Biochemist: Our target is the Lreu_0056 family protein from Limosilactobacillus, possibly just one domain of it, and the binder is a nanobody. Residues are numbered sequentially along each chain, not by an antibody scheme.
Target sequence: MQETSQKSRLRLTDQQLSILVGLAMDPKWLTEQLNSNQLVYGVIKPSDTVPKGIGENESFLIAAGERQRIIYFSVNEDQTVEIKDSQNNQIRRKKEVTVKQLVRRFYQTSKQQQQVNELVSELRTE
Starting nanobody: QVQLQESGGGLVQAGGSLRLSCAASGNLSNIIRMGWYRQAPGKEREFVASISLNGRTRYADSVKGRFTISRDNAKNTVYLQMNSLKPEDTAVYYCAVLKVSDDDSGKLYDYWGQGTQVTVSS

Folding the sequences together gives this model.
């Protein structure tokens, strides 16, 4: 499904949103994992073991083969994004932003969108 | 600031080959990938090929199987080997670098060379 330039209300794919979250939380880590083909996007399943405070159906970014760092996030109905940065199975940092804030920072111009979509093309999916 | 210098362009007959080089200098920290784009007269600039720092490559469909991108990390140089050239490949070829900023802003920047002309005669 193609996104059009006239879309006014932030119809991001899950993968696009995950890249914006990564850029907001740790852009150097994000780019290192992408450059090494290690960055994976996924969604928490009922059978997954997660830190306290992480629920079913939350999204995550992780480096494949290493479980030291995981960035979890979820989007609320009011378009707030709750981000929980985990190290060694402990939430170390929490952040709340809006989808609009992420778009304004990283996905506003056509150039920014092209750049982010290039990163999305390198993202692995579970 | 990143400086990019392309070389290797020229005139070649259809079916021929050229090898483009792009030397990068300046602040080379936090580079995500390097690549080649091209622009023919009256057309928009289009993606040709890219290579990430771990060596993973991507190609536009129109050049797959004919063009090969490679990198020499010791020289901070990326190459585009262009084989089986067609008149449709005629364009100015630009080297580009995508970086993330050195600070915590997470902003992405691209840098471009001045371009090198490739002309393929029939």
């Amino acid at each position: 499904m193609q996104e059009t330039s006239q879309k006014s209300r932030l119809r991001l794919t899950d993968q696009q949103l995950s890249i914006l979250v990564g850029l907001a939380m740790d852009p150097k880590w994000l780019t290192e994992q992408l450059n090494s083909n290690q960055l994976v996007y996924g969604v928490i399943k009922p059978s997954d073991t997660v830190p306290k405070g992480i629920g079913e159906n939350e999204s995550f970014l992780i480096a494949a083969g290493e479980r030291q760092r995981i960035i979890y996030f979820s989007v609320n109905e009011d378009q707030t994004v709750e981000i929980k940065d985990s190290q060694n199975n402990q939430i170390r940092r929490k952040k709340e932003v809006t989808v609009k804030q992420l778009v304004r920072r990283f996905y506003q111009t056509s150039k920014q969108q092209q750049q982010v979509n290039e990163l999305v093309s390198e993202l692995r999916t579970e | 600031q990143v400086q990019l210098q392309e070389s290797g362009g020229g005139l070649v007959q259809a079916g021929g080959s050229l090898r483009l080089s792009c030397a990068a200098s300046g602040n080379l920290s936090n580079i995500i990938r390097m690549g080649w784009y091209r622009q023919a007269p009256g057309k928009e600039r289009e993606f040709v090929a890219s290579i990430s720092l771990n060596g993973r490559t991507r190609y536009a469909d129109s050049v797959k199987g004919r063009f090969t991108i490679s990198r020499d990390n010791a020289k901070n140089t990326v190459y585009l080997q262009m084989n089986s050239l067609k008149p449709e490949d005629t364009a100015v070829y630009y080297c580009a670098v995508l970086k993330v900023s050195d600070d915590d802003s997470g902003k992405l920047y691209d840098y471009w060379g001045q371009g090198t002309q490739v002309t393929v005669s029939s």
How does the starting design sit?

Structural biologist: Everything here, poses and rankings alike, is computed; nothing has been measured. In the model, all three CDRs lie against helical parts of the target. In CDR1, I31 makes a backbone H-bond to the target's N35, I32 packs against T31 and L119, and R33 forms a salt bridge with E122. In CDR2, N54 and R56 engage N35 and E122, while R58 H-bonds to S121. In CDR3, L98 and L108 rest on Q115, S105 makes a backbone H-bond to R105, and D110 pairs with K111.

Biochemist: Take R33H/L108R first, one mutation in CDR1 and one in CDR3.

Structural biologist: This variant is expected to hurt binding badly, so the parent sequence stays. R33 had a salt bridge with the target's E122, and L108 packed on Q115; neither replacement is placed with confidence. Histidine is a weaker positive charge than arginine, and R108 swaps a greasy side chain for a charged one. Either could contribute.

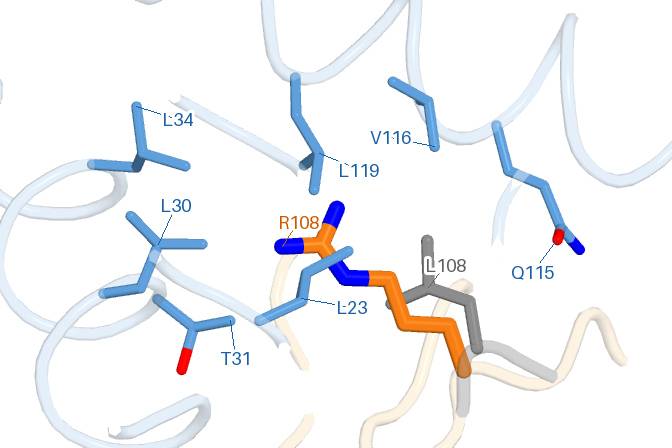
Close-up of L108R laid onto the earlier pose, near target residues L23, Q115 and L119; the old side chain is gray, the new one orange and the target blue. Throughout, dashed lines are the polar contacts of just the one model drawn; only those that persist from model to model count as bonds in the text.

Biochemist: What about I31L/L53F/Y109R/D110Y, spread over all three CDRs?

Structural biologist: Predicted binding is weaker, and the parent is kept. L31 retains the backbone H-bond to N35, and F53 packs on N35 where L53 made only slight contact. R109, like Y109, just grazes Q115. The clearest loss is at 110: aspartate's salt bridge with the target's K111 gives way to tyrosine packing on Q115. Losing that charge pair may outweigh the added packing.

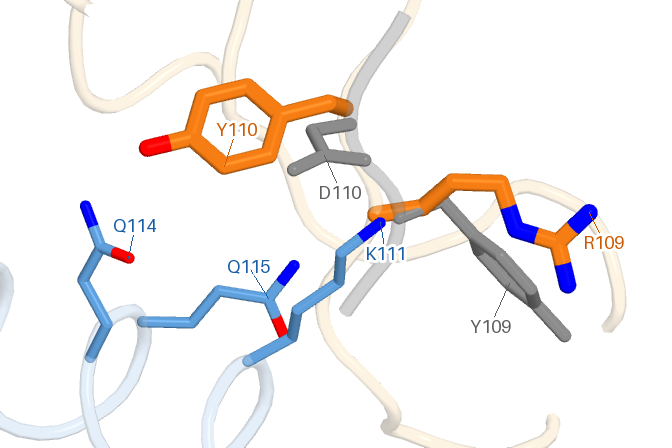
Close-up of D110Y and Y109R, with target residues K111, Q114 and Q115.

Biochemist: Next, I31Y/S105Y puts a tyrosine in CDR1 and another in CDR3.

Structural biologist: Predicted affinity falls, so this one isn't carried forward. I31 and S105 each made a backbone H-bond, to the target's N35 and R105 respectively, and neither tyrosine has a reliable predicted position. A new side chain needn't abolish a backbone bond, but tyrosine's bulk may disturb the loops that present them.

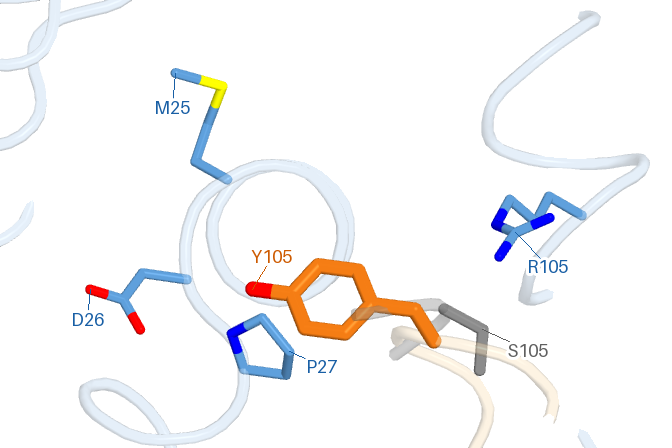
Close-up of S105Y, with target residues M25, D26, P27 and R105.

Biochemist: And N30R/G106R, two arginines in CDR1 and CDR3?

Structural biologist: It is expected to hurt severely; the parent sequence is unchanged. N30 lightly touched the target's K28, and G106 sat close to L23, P27 and F106. The model can't settle either arginine. A positive charge near K28, and a large charged chain beside those mostly greasy residues, both look unfavorable.

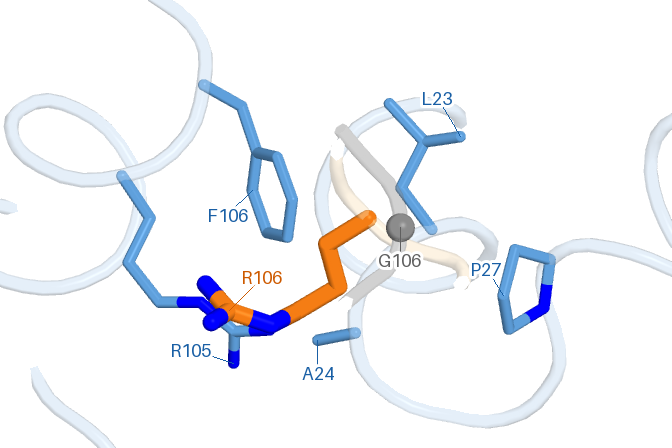
Close-up of G106R laid onto the earlier pose, with target residues L23, P27, R105 and F106.

Biochemist: Now S52F/Y109E, in CDR2 and CDR3.

Structural biologist: Predicted binding is stronger, and this variant becomes the parent sequence. S52 had only a glancing contact with N35, whereas F52 packs on the target's E118 and E122. E109 has no lasting target contact. The phenylalanine's larger surface is a plausible source of the gain, though the two mutations weren't separated.

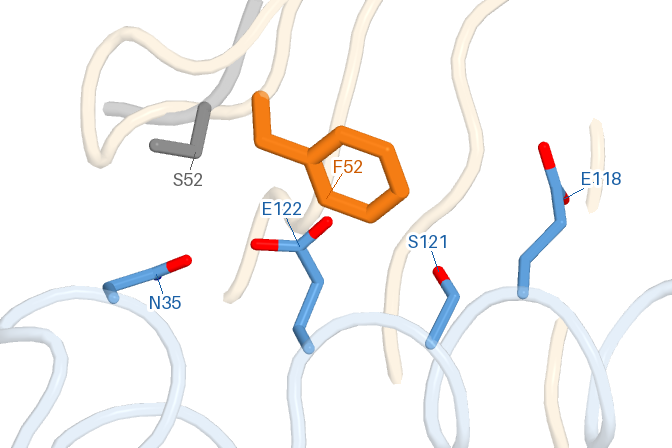
Close-up of S52F, with target residues N35, E118, S121 and E122.

Biochemist: With F52 and E109 in place, how does G106S/L108Y do in CDR3?

Structural biologist: Much worse, by prediction, so the parent stands. G106 lay close to the target's L23, P27 and F106, while L108 packed on L23, Q115, V116 and L119. Neither new side chain is modelled confidently. Tyrosine is bulkier and more polar than leucine, and even serine adds bulk at the glycine; either may fit poorly.

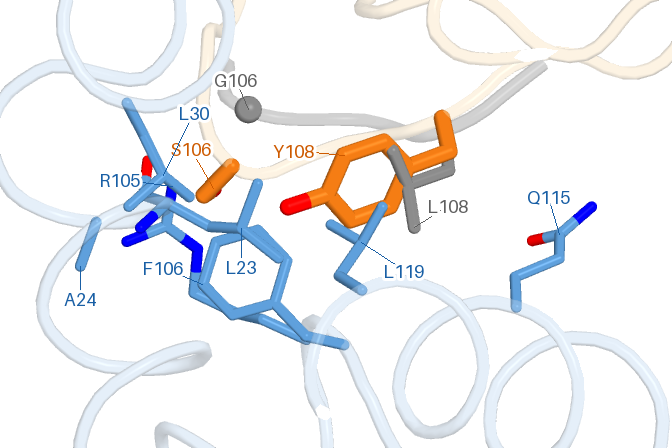
Close-up of L108Y and G106S laid onto the earlier pose, with target residues L23, F106, Q115 and L119.

Biochemist: Then N54R/V100F, in CDR2 and CDR3?

Structural biologist: Predicted affinity falls sharply, and the parent is retained. N54 H-bonded to the backbone of the target's L34 and to E122, and packed on N35; V100 packed on P27. Both replacements are left without a dependable pose. Arginine could attract E122, but its length may not suit a spot where the compact asparagine served several contacts.

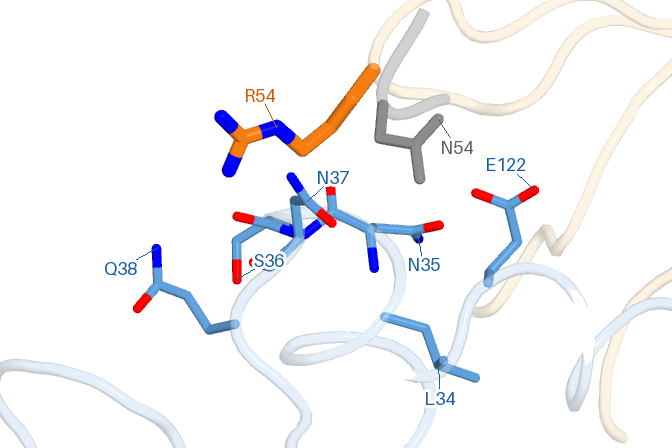
Close-up of N54R laid onto the earlier pose, with target residues L34, N35, N37 and E122.

Biochemist: Consider I32L/R33Y/R56S/D103N, with changes in every CDR.

Structural biologist: This is expected to help, and it becomes the new parent sequence. L32 packs on the target's T31, L34 and L119, where I32 had only L119. Y33 replaces arginine's salt bridge to E118 with an H-bond and packing. S56 keeps an H-bond to E122 but gives up R56's salt bridge there and its H-bond to N37. Position 103 has no steady target contact either way. With charge pairs lost and packing gained, the contacts alone don't explain the improvement.

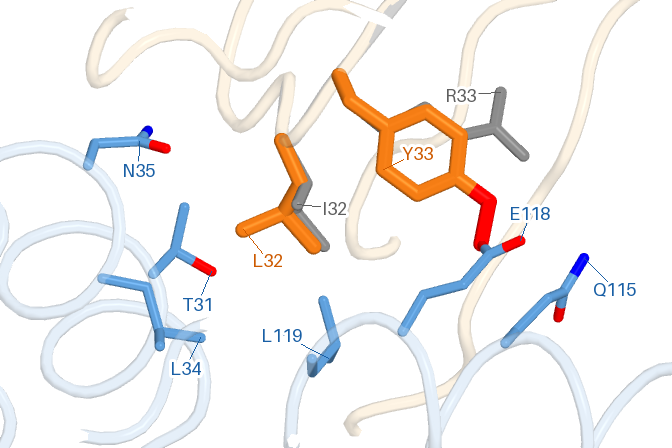
Close-up of I32L and R33Y, with target residues T31, L34, E118 and L119.

Biochemist: On that parent, what does Y33Q/R58H/D104Y/L108M do?

Structural biologist: It is expected to hurt greatly, so it is dropped. Q33 merely brushes E118, losing tyrosine's H-bond and packing. H58 no longer holds R58's H-bond to the target's S121 or its salt bridge with E122. M108 still packs on Q115 but not L119, and Y104 loses a slight contact with P27. The weakened polar and charged contacts are a reasonable suspect, though four mutations came together.

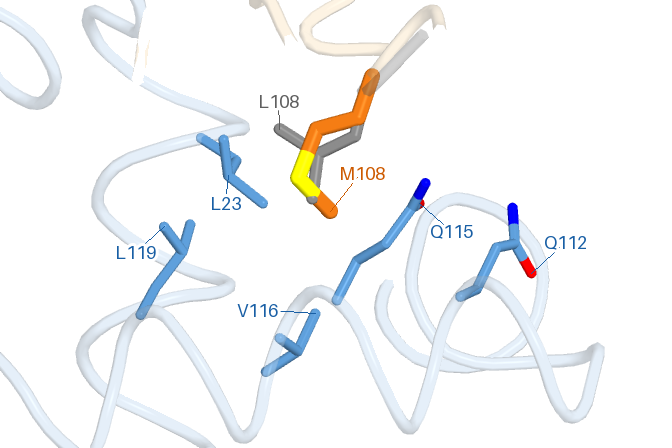
Close-up of L108M, with target residues L23, Q115, V116 and L119.

Biochemist: And L32M/D104Y, in CDR1 and CDR3?

Structural biologist: Predicted binding is far weaker; the parent remains. M32 still packs on the target's T31 and L119 but loses L34. Y104 shifts from lightly touching P27 to lightly touching R93. Elsewhere N54 stops packing on N35, and L108 trades Q115 for L23, while Y33 and S50 gain contacts. Methionine's flexibility may cost something, but these modest changes don't fully account for so large a drop.

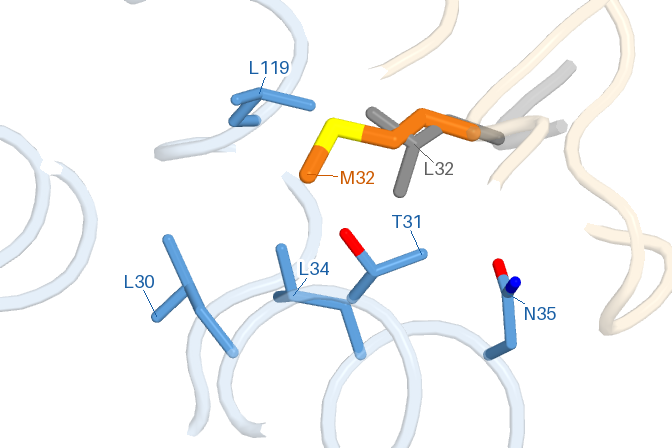
Close-up of L32M, with target residues T31, L34, N35 and L119.

Biochemist: How about L32T/F52L, in CDR1 and CDR2?

Structural biologist: A large predicted loss, and no change of parent. T32 keeps T31 and L119 but not L34; L52 keeps E122 but not E118. N54 also loses its H-bonds to the target's L34 backbone and E122, and S56 its H-bond to E122. Both new side chains are smaller, which may leave the CDR1 and CDR2 contacts less well supported.

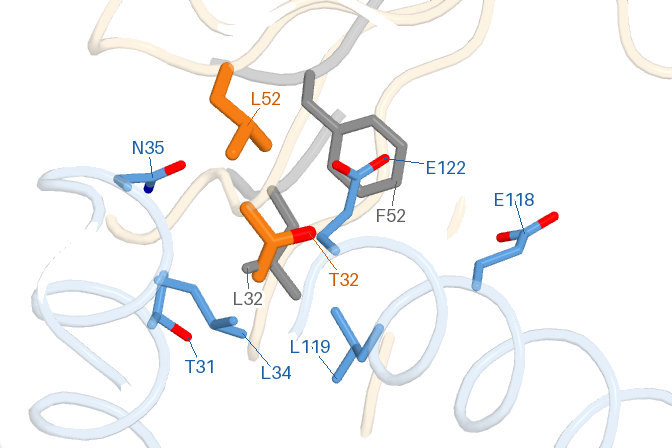
Close-up of L32T and F52L, with target residues T31, L34, E118, L119 and E122.

Biochemist: S56K/G106S puts a positive charge in CDR2 and a small side chain in CDR3.

Structural biologist: It is expected to hurt badly, leaving the parent as it was. S56 had an H-bond to the target's E122, and G106 sat near L23, P27 and F106. Neither replacement is placed reliably. Lysine's charge should in principle suit E122, so charge doesn't explain the loss; added bulk at 106 might.

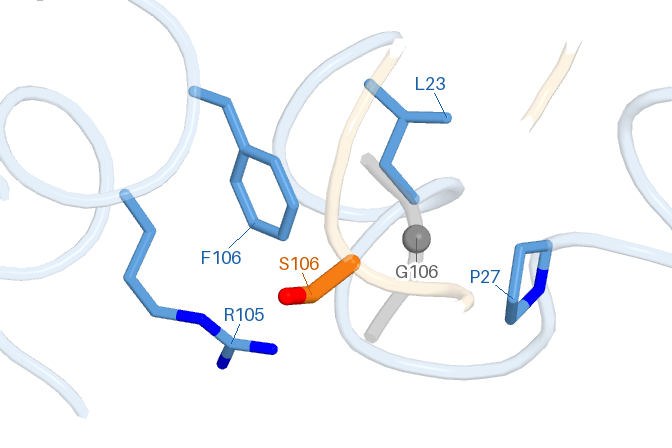
Close-up of G106S laid onto the earlier pose, with target residues L23, P27, R105 and F106.

Biochemist: What of N54L/R58N, both in CDR2?

Structural biologist: Predicted affinity drops steeply, so the parent is kept. L54 packs on the target's N35 and S36 but can't replace asparagine's H-bonds to the L34 backbone and E122. N58 H-bonds to S121 and E118, yet R58's salt bridge with E122 is gone. Lost polarity at 54 and lost charge at 58 both fit the result.

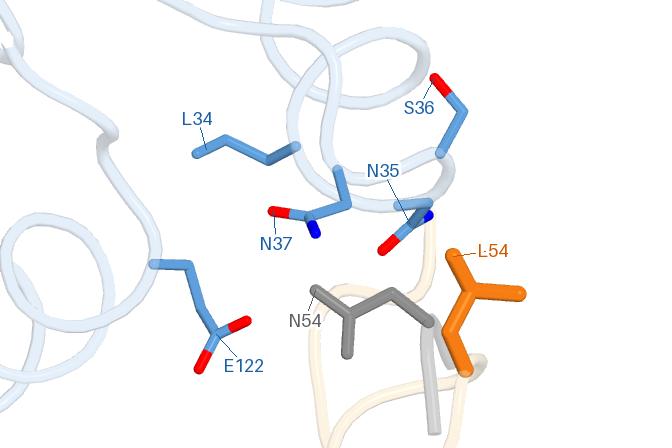
Close-up of N54L, with target residues L34, N35, S36 and E122.

Biochemist: Try F52L/L108H, in CDR2 and CDR3.

Structural biologist: Binding is predicted to be much weaker, and the parent holds. F52 packed on the target's E118 and E122, and L108 on Q115 and L119; the model gives no trustworthy position for either replacement. Leucine offers less surface than phenylalanine, and histidine is more polar than leucine, so packing may suffer at both places.

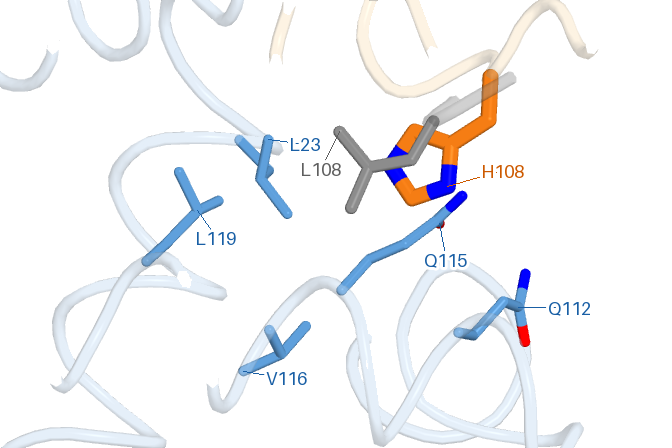
Close-up of L108H, with target residues L23, Q115, V116 and L119.

Biochemist: And L53F/G106T?

Structural biologist: Again the expected harm is large, and the parent stays. L53 in CDR2 packed on the target's N35, while G106 in CDR3 lay near L23, P27 and F106. Neither new side chain settles confidently. Threonine's extra bulk may be unwelcome at 106, but the pair can't be untangled.

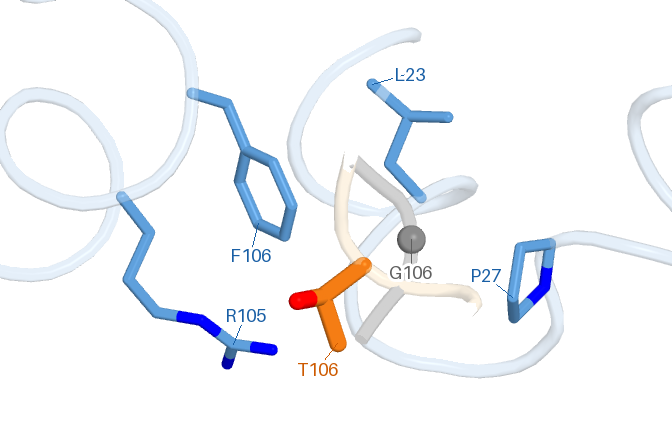
Close-up of G106T laid onto the earlier pose, with target residues L23, P27, R105 and F106.

Biochemist: L32I/Y33R would restore two original CDR1 residues in the newer background.

Structural biologist: Predicted binding is stronger, and this variant becomes the parent sequence. I32 packs on the target's T31 and L119, giving up L34. R33 exchanges tyrosine's H-bond and packing for a salt bridge with E118. N54, L98 and L108 also gain packing, on N37, E118 and V116. The opposite charges at 33 and E118 may help, though the mutations came as a pair.

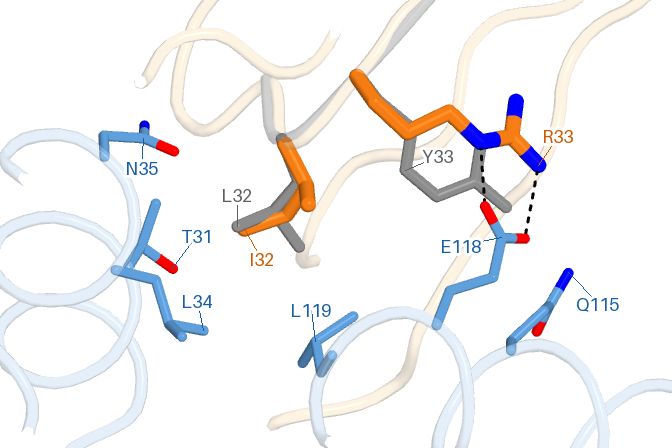
Close-up of L32I and Y33R, with target residues T31, L34, E118 and L119.

Biochemist: From there, S56D/R58K/D104N/S105M?

Structural biologist: Predicted affinity is essentially unchanged, so the parent is kept. D56 packs on the target's E122 despite the like charge, while K58 keeps the H-bond to S121 and adds a salt bridge with E122. Those charge effects may offset each other. M105 retains the backbone H-bond to R105, and N104 makes only slight contact there.

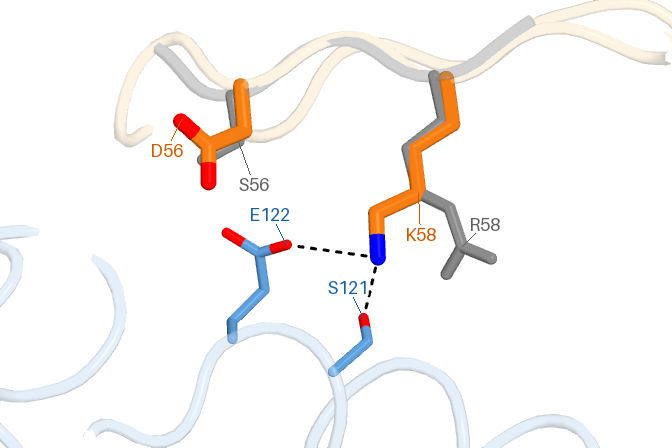
Close-up of R58K and S56D, with target residues S121 and E122.

Biochemist: And I32Q/R33N/N54D/S56H, across CDR1 and CDR2?

Structural biologist: It is expected to hurt severely, and the parent is not replaced. The parent had I32 on T31 and L119, R33 paired with E118, N54 bonded to the L34 backbone and E122, and S56 bonded to E122. None of the four replacements has a confident pose. Q32 is less greasy, N33 loses the positive charge, and D54 brings a negative charge towards E122; any of these could matter.

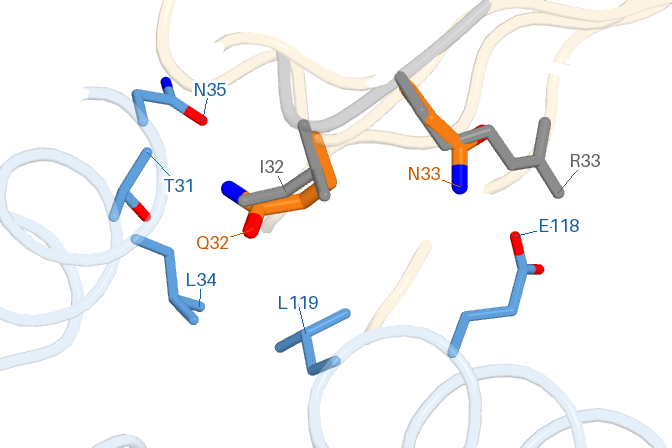
Close-up of I32Q and R33N laid onto the earlier pose, with target residues T31, L34, E118 and L119.

Biochemist: Which design stands best overall?

Structural biologist: The one that came from L32I/Y33R. It is predicted to be far better than the start, with a confidently modelled interface, and differs from it by S52F, R56S, D103N and Y109E.
Final nanobody: QVQLQESGGGLVQAGGSLRLSCAASGNLSNIIRMGWYRQAPGKEREFVASIFLNGSTRYADSVKGRFTISRDNAKNTVYLQMNSLKPEDTAVYYCAVLKVSDNDSGKLEDYWGQGTQVTVSS

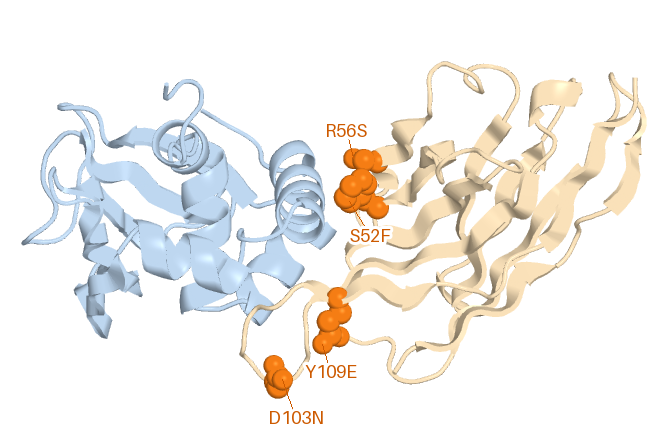
The whole final complex, with the target pale blue, the binder pale orange and the side chains that differ from the start as orange spheres.

Biochemist: So what does this target want from a binder?

Structural biologist: The predictions favor a greasy, branched side chain at 32, isoleucine or leucine, against T31 and L119. At 33, arginine or tyrosine can engage E118; histidine, glutamine and asparagine appeared only in losing variants. Phenylalanine at 52 is favored for packing on E118 and E122, and asparagine at 54 for its H-bonds to the L34 backbone and E122. Position 58 seems to want a positive charge, arginine or lysine, near S121 and E122.

Biochemist: And CDR3?

Structural biologist: Leucine at 108 suits the patch around Q115, V116 and L119, and aspartate at 110 pairs with K111. Glycine at 106 is best left alone: arginine, serine and threonine all appeared in losing variants, always with a partner mutation. I31 and S105 contribute backbone H-bonds; tyrosine at both is expected to hurt, whereas methionine at 105 is tolerated in one mixed variant.

Biochemist: What about serine at 56?

Structural biologist: The final design differs from the S52F/Y109E variant only by R56S/D103N, so that pair is expected to help, though neither mutation is isolated. The main things to avoid are bulk at 106, polar or charged replacements at 108, and loss of asparagine at 54. Most of these lessons come from combined mutations, so single changes would be the next thing to test.